Side-chain swaps in a minibinder against a STAS domain-containing protein

The target was a STAS domain-containing protein from Betaproteobacteria.

Target sequence: MTTTGAEVVRLEGALTMRSVGAWVNRPLPAGDVVVDFSAVGEADSAALALLLEWMRRTRKSGSAVTVRALPAGLLSLAALYDLSDLLSLSR

Starting binder: MSDYEELLEMIEKLRKMKKPKDQPEFMAEIIRKLLEIAEGDAELRVFTNMGILDAIGFEKMVREGKDEAPYFLRKYIEYVRGFAELLAEKQ

Structure prediction before any mutation:
């Protein structure tokens, strides 16, 4: 799958129960989206919960969310929750 | 009884259950209630997603006889409490 023309949403700062709310209602670009984690600091399962909500939203329009630069800690959590297939794209 | 108070009561009932093997079914009951309340509110849905993830982890640990089950129960309760608090702010 090519991501040509996909828009990048760069997350930053902490993604925890306390901070994820600032991101969730942010309008996403139309079409395919790449969520970039390179500037993210502290993150726990709230980050995965945000991704699930964004994937639900974009799937309604026939588009996909892919993930870039996912921290190793989140990768381990995703494996624990059996979410690895949902995150298995061009990283 | 407010949804806030009802959710806190459900958390207390969950915590007092004596058989861990029965807790996943009650967690699912709580999650169904969260999904109904959260319809139309992305922030509340993200909290629901956090609860779902930790319920999955809890059930997995209980099924496998792993010592980590109490950690997932504690996190699950934390997220349901967070949901209730966020809901109270919105009402």
């Amino acid at each position: 799958m090519t991501t040509t023309g996909a828009e990048v949403v760069r997350l930053e700062g902490a993604l925890t129960m306390r901070s994820v709310g600032a991101w969730v209602n942010r309008p996403l670009p139309a079409g395919d989206v790449v969520v970039d984690f390179s500037a993210v600091g502290e993150a726990d399962s709230a980050a995965l919960a945000l991704l699930l909500e964004w994937m639900r939203r974009t799937r309604k329009s026939g588009s996909a969310v892919t993930v870039r630069a996912l921290p190793a800690g989140l990768l381990s959590l995703a494996a624990l929750y059996d979410l690895s297939d949902l995150l298995s794209l061009s990283r | 009884m407010s949804d806030y108070e009802e959710l806190l009561e459900m958390i207390e009932k969950l915590r007092k259950m004596k058989k861990p093997k029965d807790q996943p079914e009650f967690m699912a009951e709580i999650i169904r209630k969260l999904l109904e309340i959260a319809e139309g509110d992305a922030e509340l849905r993200v909290f629901t997603n956090m609860g779902i993830l930790d319920a999955i982890g809890f059930e997995k640990m209980v099924r496998e006889g792993k010592d980590e089950a109490p950690y997932f129960l504690r996190k699950y309760i934390e997220y349901v409490r967070g949901f209730a608090e966020l809901l109270a702010e919105k009402q």

All structures and binding effects here were computed, and experiments might show otherwise.

1. The first candidate combined A42F, L53M and D54Q in binder helix 3, where Ala42 touched target Glu53, Leu53 lay against target Leu48, Leu52 and Tyr81, and Asp54 hydrogen-bonded to that tyrosine. Computed binding was far weaker than for the starting design. No reliable complex emerged, and no single swap could be blamed.

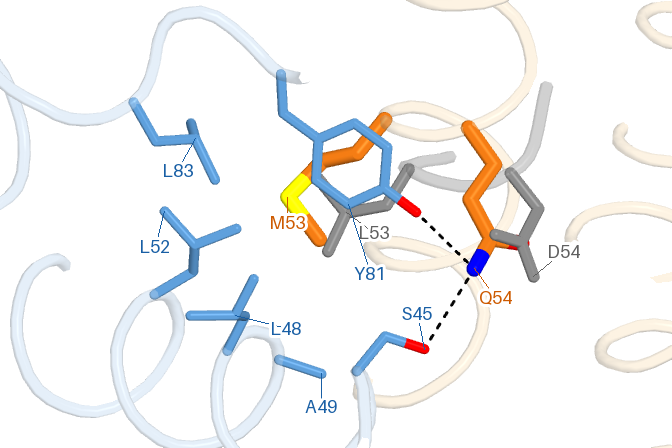
L53M and D54Q near target Leu48, Leu52 and Tyr81, with old side chains gray, new ones orange and target residues blue. Each close-up shows one of several predicted models, with close polar atoms joined by dashes; the text goes by what most predictions agree on, which may be fewer bonds.

2. M50L and L53I replaced Met50, which rested on target Met17 and Ala46, and the nonpolar contact Leu53. Carrying both, the candidate was probably a much weaker binder than the running best. Its placement was uncertain; both swaps preserved hydrophobicity, so shape may have mattered.

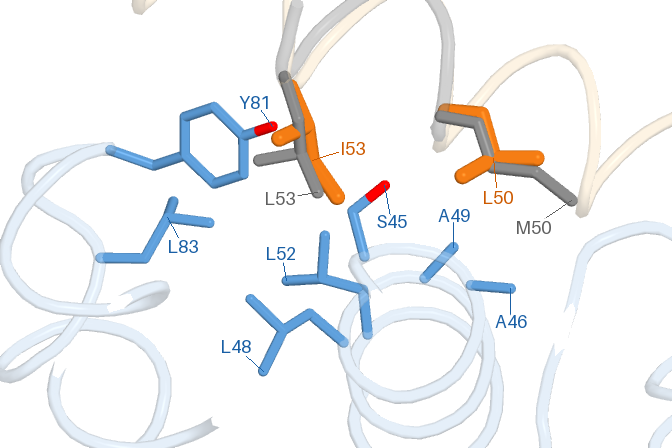
M50L and L53I near target Ala46, Leu48, Leu52 and Tyr81.

3. R45L removed an arginine that formed a salt bridge with target Glu53 while lying against the like-charged target Arg56. With R45L installed, the candidate was predicted to be a far inferior binder. Leucine scarcely reached either residue, suggesting that the salt bridge and arginine's length outweighed the repulsion.

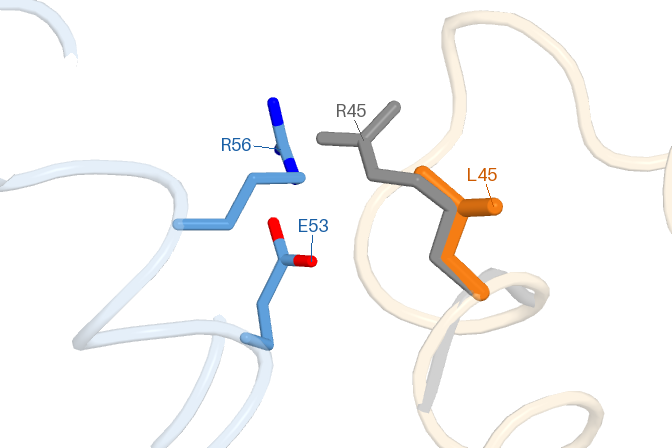
R45L beside target Glu53 and Arg56.

4. L53W and D54W altered two neighbours of target Tyr81, while E78I replaced a helix 4 glutamate touching target Met17. Incorporating them sharply reduced predicted affinity. No dependable binding mode was found, perhaps because adjacent tryptophans crowded the interface.

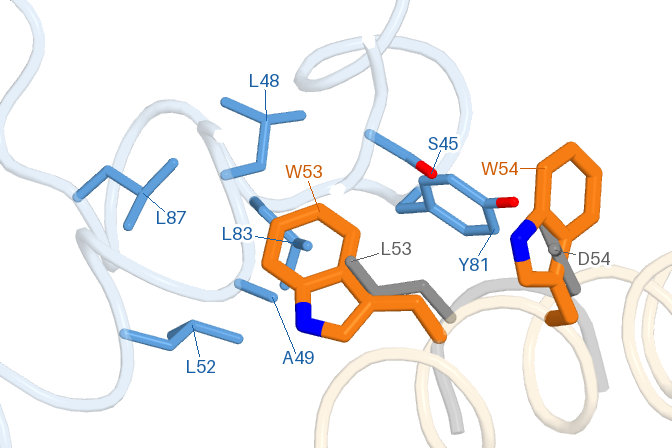
L53W and D54W near target Leu48, Leu52, Tyr81 and Leu83.

5. E43S shortened a glutamate lying on target Val24, and M50L again changed the contact with target Met17 and Ala46. With this pair, the candidate likely ranked far below the running best as a binder. It could not be placed reliably, leaving the cause unresolved.

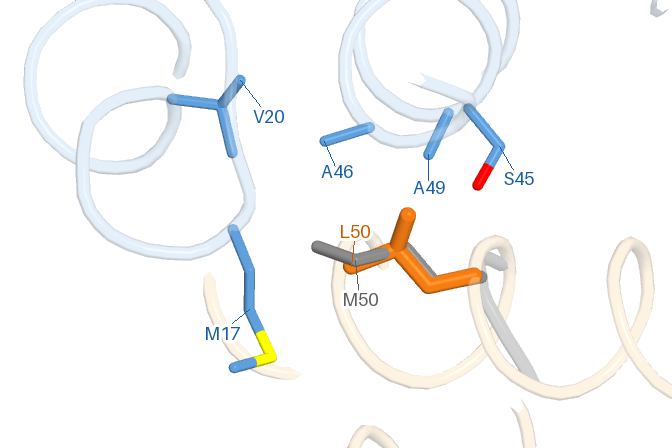
M50L near target Met17, Ala46 and Ala49.

6. D54Y alone replaced the aspartate hydrogen-bonded to target Tyr81. Its predicted affinity, set against the running best, came out far behind. The new ring only grazed target Ser45 and Tyr81, and binder Ala42 and Glu43 lost their contacts, suggesting that its bulk shifted the helix.

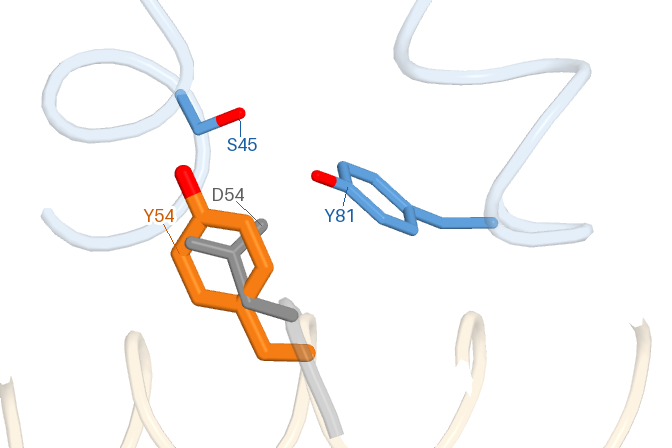
D54Y beside target Ser45 and Tyr81.

7. E43P, R45L and D54H changed the binder's partners for target Val24, Glu53 and Tyr81, respectively. Binding was computed to be much weaker. No trustworthy complex formed; R45L had already been costly alone and might have sufficed to explain this.

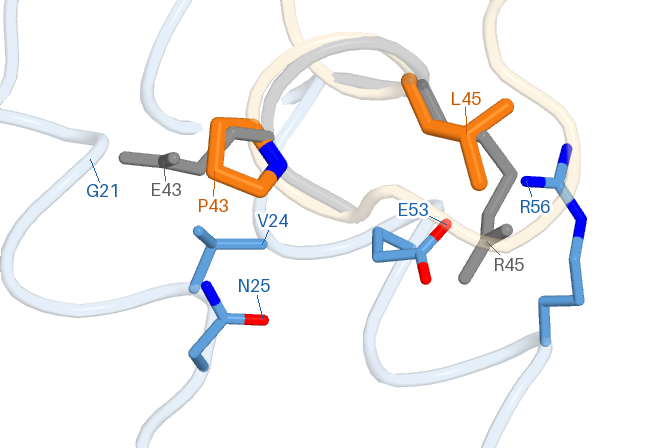
E43P and R45L, laid onto the earlier design's pose, near target Val24, Glu53 and Arg56.

8. E43Q exchanged the acid lying on target Val24 for its amide. Carrying E43Q, the candidate was probably a stronger binder, and it became the running best. Gln43 kept the same contact, so the gain plausibly came from removing a charge beside a nonpolar surface while preserving side-chain length.

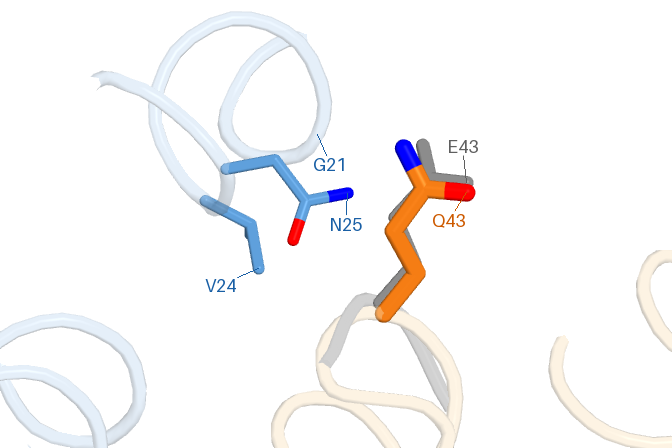
E43Q near target Gly21, Val24 and Asn25.

9. M61L replaced a helix 3 methionine that just brushed target Leu80. With M61L installed, the candidate was expected to be an inferior binder. Leu61 made no lasting target contact, although binder Leu53 gained one with target Leu83. The shorter side chain seemed to fall short in this setting.

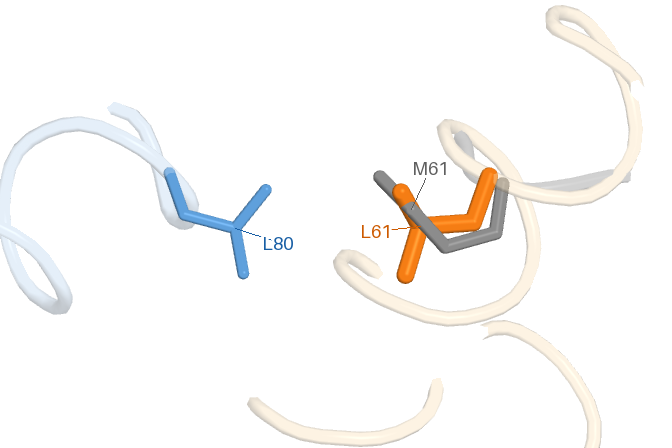
M61L beside target Leu80.

10. M61L was next combined with M1S, outside the interface, and D54P, at the hydrogen bond to target Tyr81. Incorporating them boosted predicted affinity, and all three entered the running best. Pro54 made only glancing contact with Tyr81, and binder Tyr79 lost its hydrogen bond to target Ser45. However, Leu61 now lay against target Leu80, and binder Asn49 and Phe72 gained contacts with target Leu52 and Leu77, respectively. Proline may have reshaped helix 3 to allow closer packing, though its effect was not isolated.

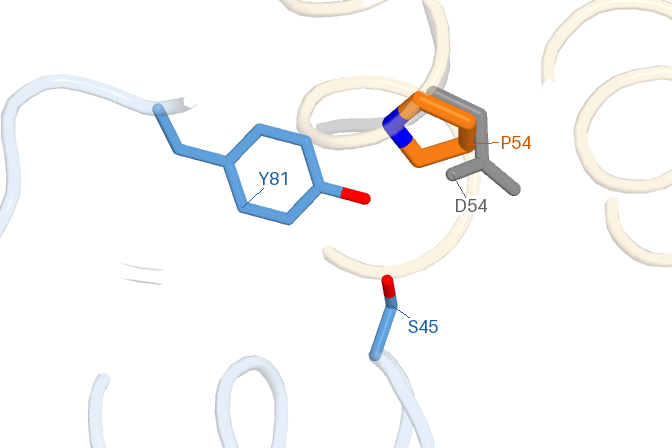
D54P beside target Ser45 and Tyr81.

11. E36K reversed a helix 2 charge away from the target, and Q43E restored the acid at target Val24. With both, the candidate likely ranked well below the running best as a binder. Glu43 still touched Val24, but binder Leu61 lost target Leu80. This fitted a preference for neutral glutamine, although E36K could have contributed.

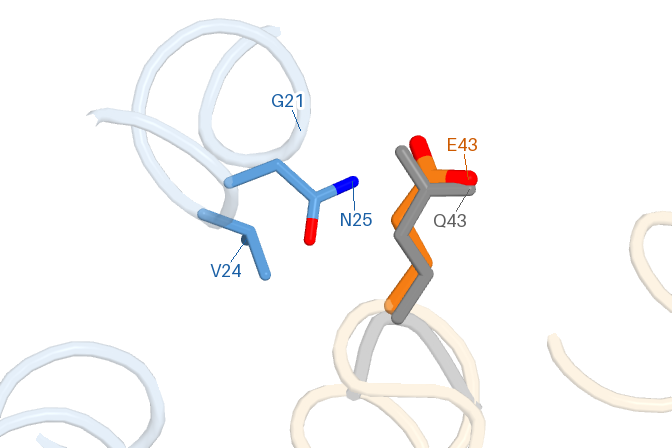
Q43E near target Gly21, Val24 and Asn25.

12. V46A trimmed a valine touching target Val24, Ala49 and Glu53; L53Q made the contact with target Leu48, Ala49, Leu52 and Tyr81 polar; and E78M changed a neighbour of target Met17. The variant's modelled affinity came out far behind. Its position was uncertain, plausibly because two central hydrophobic contacts were eroded at once.

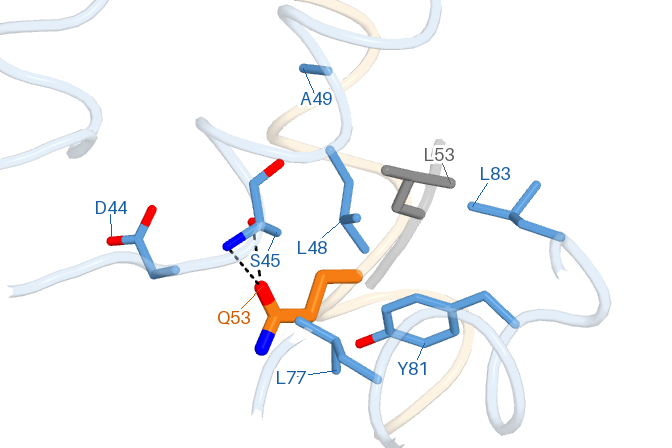
L53Q near target Leu48, Ala49 and Tyr81.

13. L34A shortened a helix 2 leucine with no persistent target contact. Computed binding was far weaker. Ala34 also stayed clear of the target, yet binder Asn49 lost its hydrogen bond to the backbone of target Ala49 and its contact with target Leu52, and binder Met50 lost that same alanine. Leu34 may have supported the binding helix from within the fold.

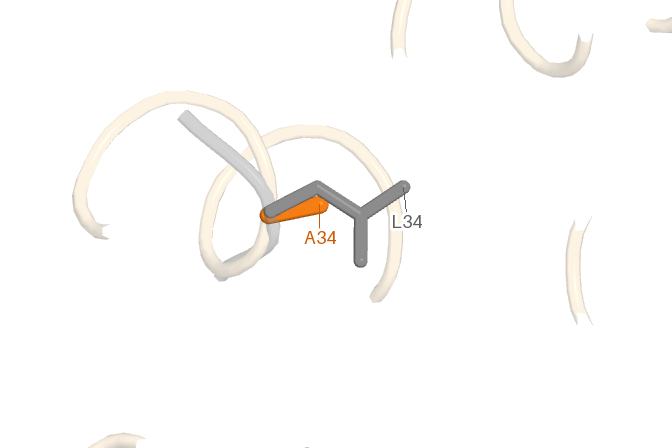
L34A, with no target residue close enough to be drawn.

14. F47Y added a hydroxyl to the ring on target Met17, and N49R replaced the asparagine bonded to the backbone of target Ala49. Carrying both, the candidate was probably a much weaker binder. Tyr47 gained a hydrogen bond to the Met17 backbone and Arg49 a salt bridge to target Glu53, but the Ala49 bond vanished and Arg49 approached target Arg56. Those costs may have outweighed the new pairings.

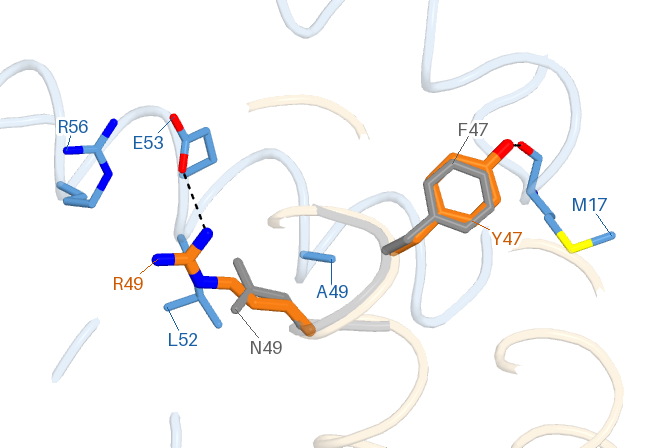
F47Y and N49R near target Met17, Ala49, Glu53 and Arg56.

15. A42P replaced an alanine that lightly touched target Val24, Asn25 and Glu53. With A42P installed, the candidate was predicted to be a greatly inferior binder. No convincing complex emerged. Proline restricts the backbone and lacks an amide hydrogen, which this part of helix 3, unlike position 54, apparently could not accommodate.

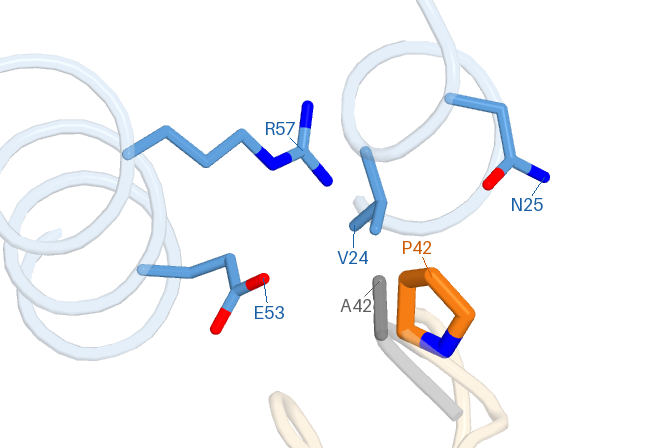
A42P near target Val24, Asn25 and Glu53.

16. M50L, at target Met17, Ala46 and Ala49, was paired with K75R, at a salt bridge to target Asp44. Incorporating them reduced predicted affinity. Leu50 kept all those contacts and binder Tyr79 regained its bond to target Ser45, but Arg75 disengaged, while binder Leu61 and Phe72 lost target Leu80 and Leu77, respectively. This looser packing possibly explained the decline.

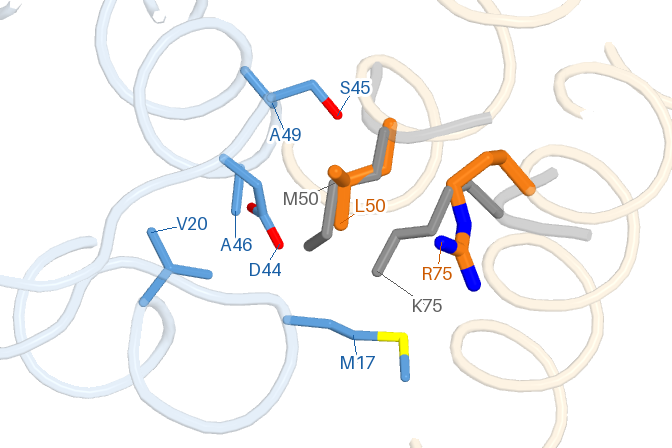
M50L and K75R near target Met17, Asp44, Ala46 and Ala49.

17. I56F enlarged a helix 3 isoleucine resting on target Tyr81. With I56F, the candidate likely ranked far below the running best as a binder. It had no well-defined position on the target, suggesting too little room for a rigid ring.

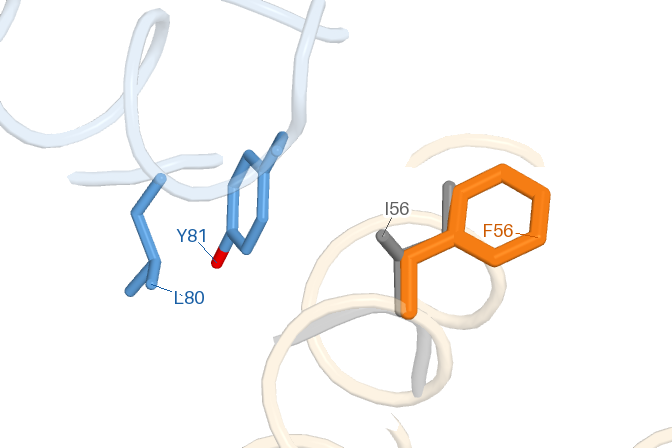
I56F beside target Leu80 and Tyr81.

18. Q43E, at target Val24, was combined with R32K in helix 2 and D67P in a loop, both away from the target. The variant's predicted affinity came out far behind. Glu43 retained its contact, but binder Glu78 lost target Met17. The acid was again suspect, though not isolated.

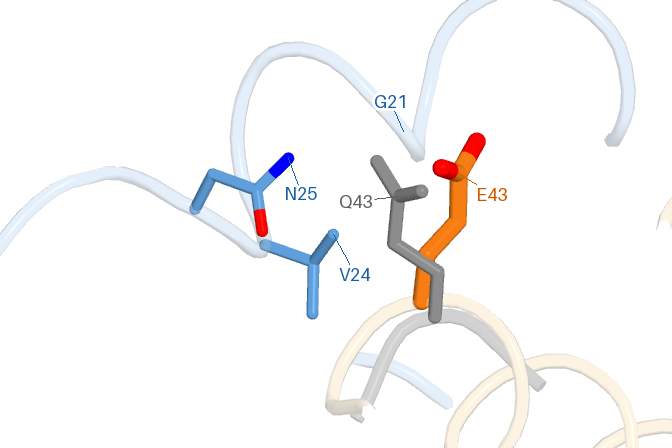
Q43E beside target Gly21, Val24 and Asn25.

19. G51V in helix 3 and V80A in helix 4 changed residues with no sustained target contact. Computed binding was tighter, and both swaps were kept. Neither new residue engaged the target, and binder Lys75 lost its salt bridge to target Asp44, so the contacts did not explain the gain. Better packing within the binder was one possibility.

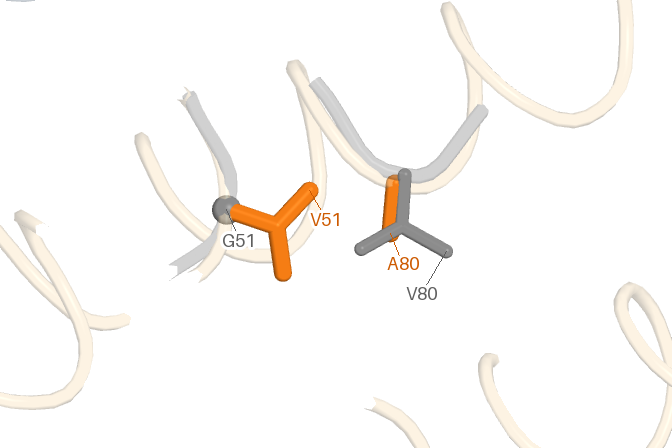
G51V and V80A, with no target residue near enough to be drawn.

That candidate was the best overall, carrying M1S, E43Q, G51V, D54P, M61L and V80A. It was predicted to bind far better than the starting design, with a confidently modelled interface.

Final binder: SSDYEELLEMIEKLRKMKKPKDQPEFMAEIIRKLLEIAEGDAQLRVFTNMVILPAIGFEKLVREGKDEAPYFLRKYIEYARGFAELLAEKQ

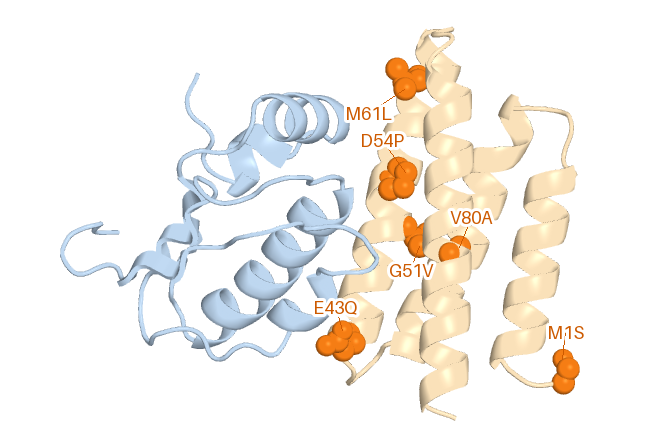
The final complex, with the target pale blue, the binder pale orange and side chains that differ from the start as orange spheres.

The predictions favored a largely hydrophobic face on binder helix 3, supported by helix 4. Binder Val46, Met50 and Leu53 covered the target's Val24, Ala46, Leu48, Ala49 and Leu52, with Leu53 also reaching Tyr81 and Leu83. Binder Ile56, Leu61 and Phe72 together covered target Leu77, Leu80 and Tyr81, while binder Phe47, Met50, Glu78 and Tyr79 surrounded target Met17.

Among the binder's polar positions, the predictions favored neutral Gln43, which in the final model hydrogen-bonded to the backbone of target Gly21; a long, positive Arg45 for target Glu53; and a compact Asn49 for the backbone of target Ala49. Binder Lys60 was retained, untested, bonded to target Asp82 and the Leu80 backbone. Position 54 needed no hydrogen bond and accepted proline alongside Leu61, and Val51 with Ala80 was favored away from the interface.

The predictions disfavored tyrosine at binder position 54, phenylalanine at 56, proline at 42, leucine at 45, an acid at 43 and truncation of Leu34. Every swap at 46, 49, 50 or 53 also fared worse, though always in combination with others.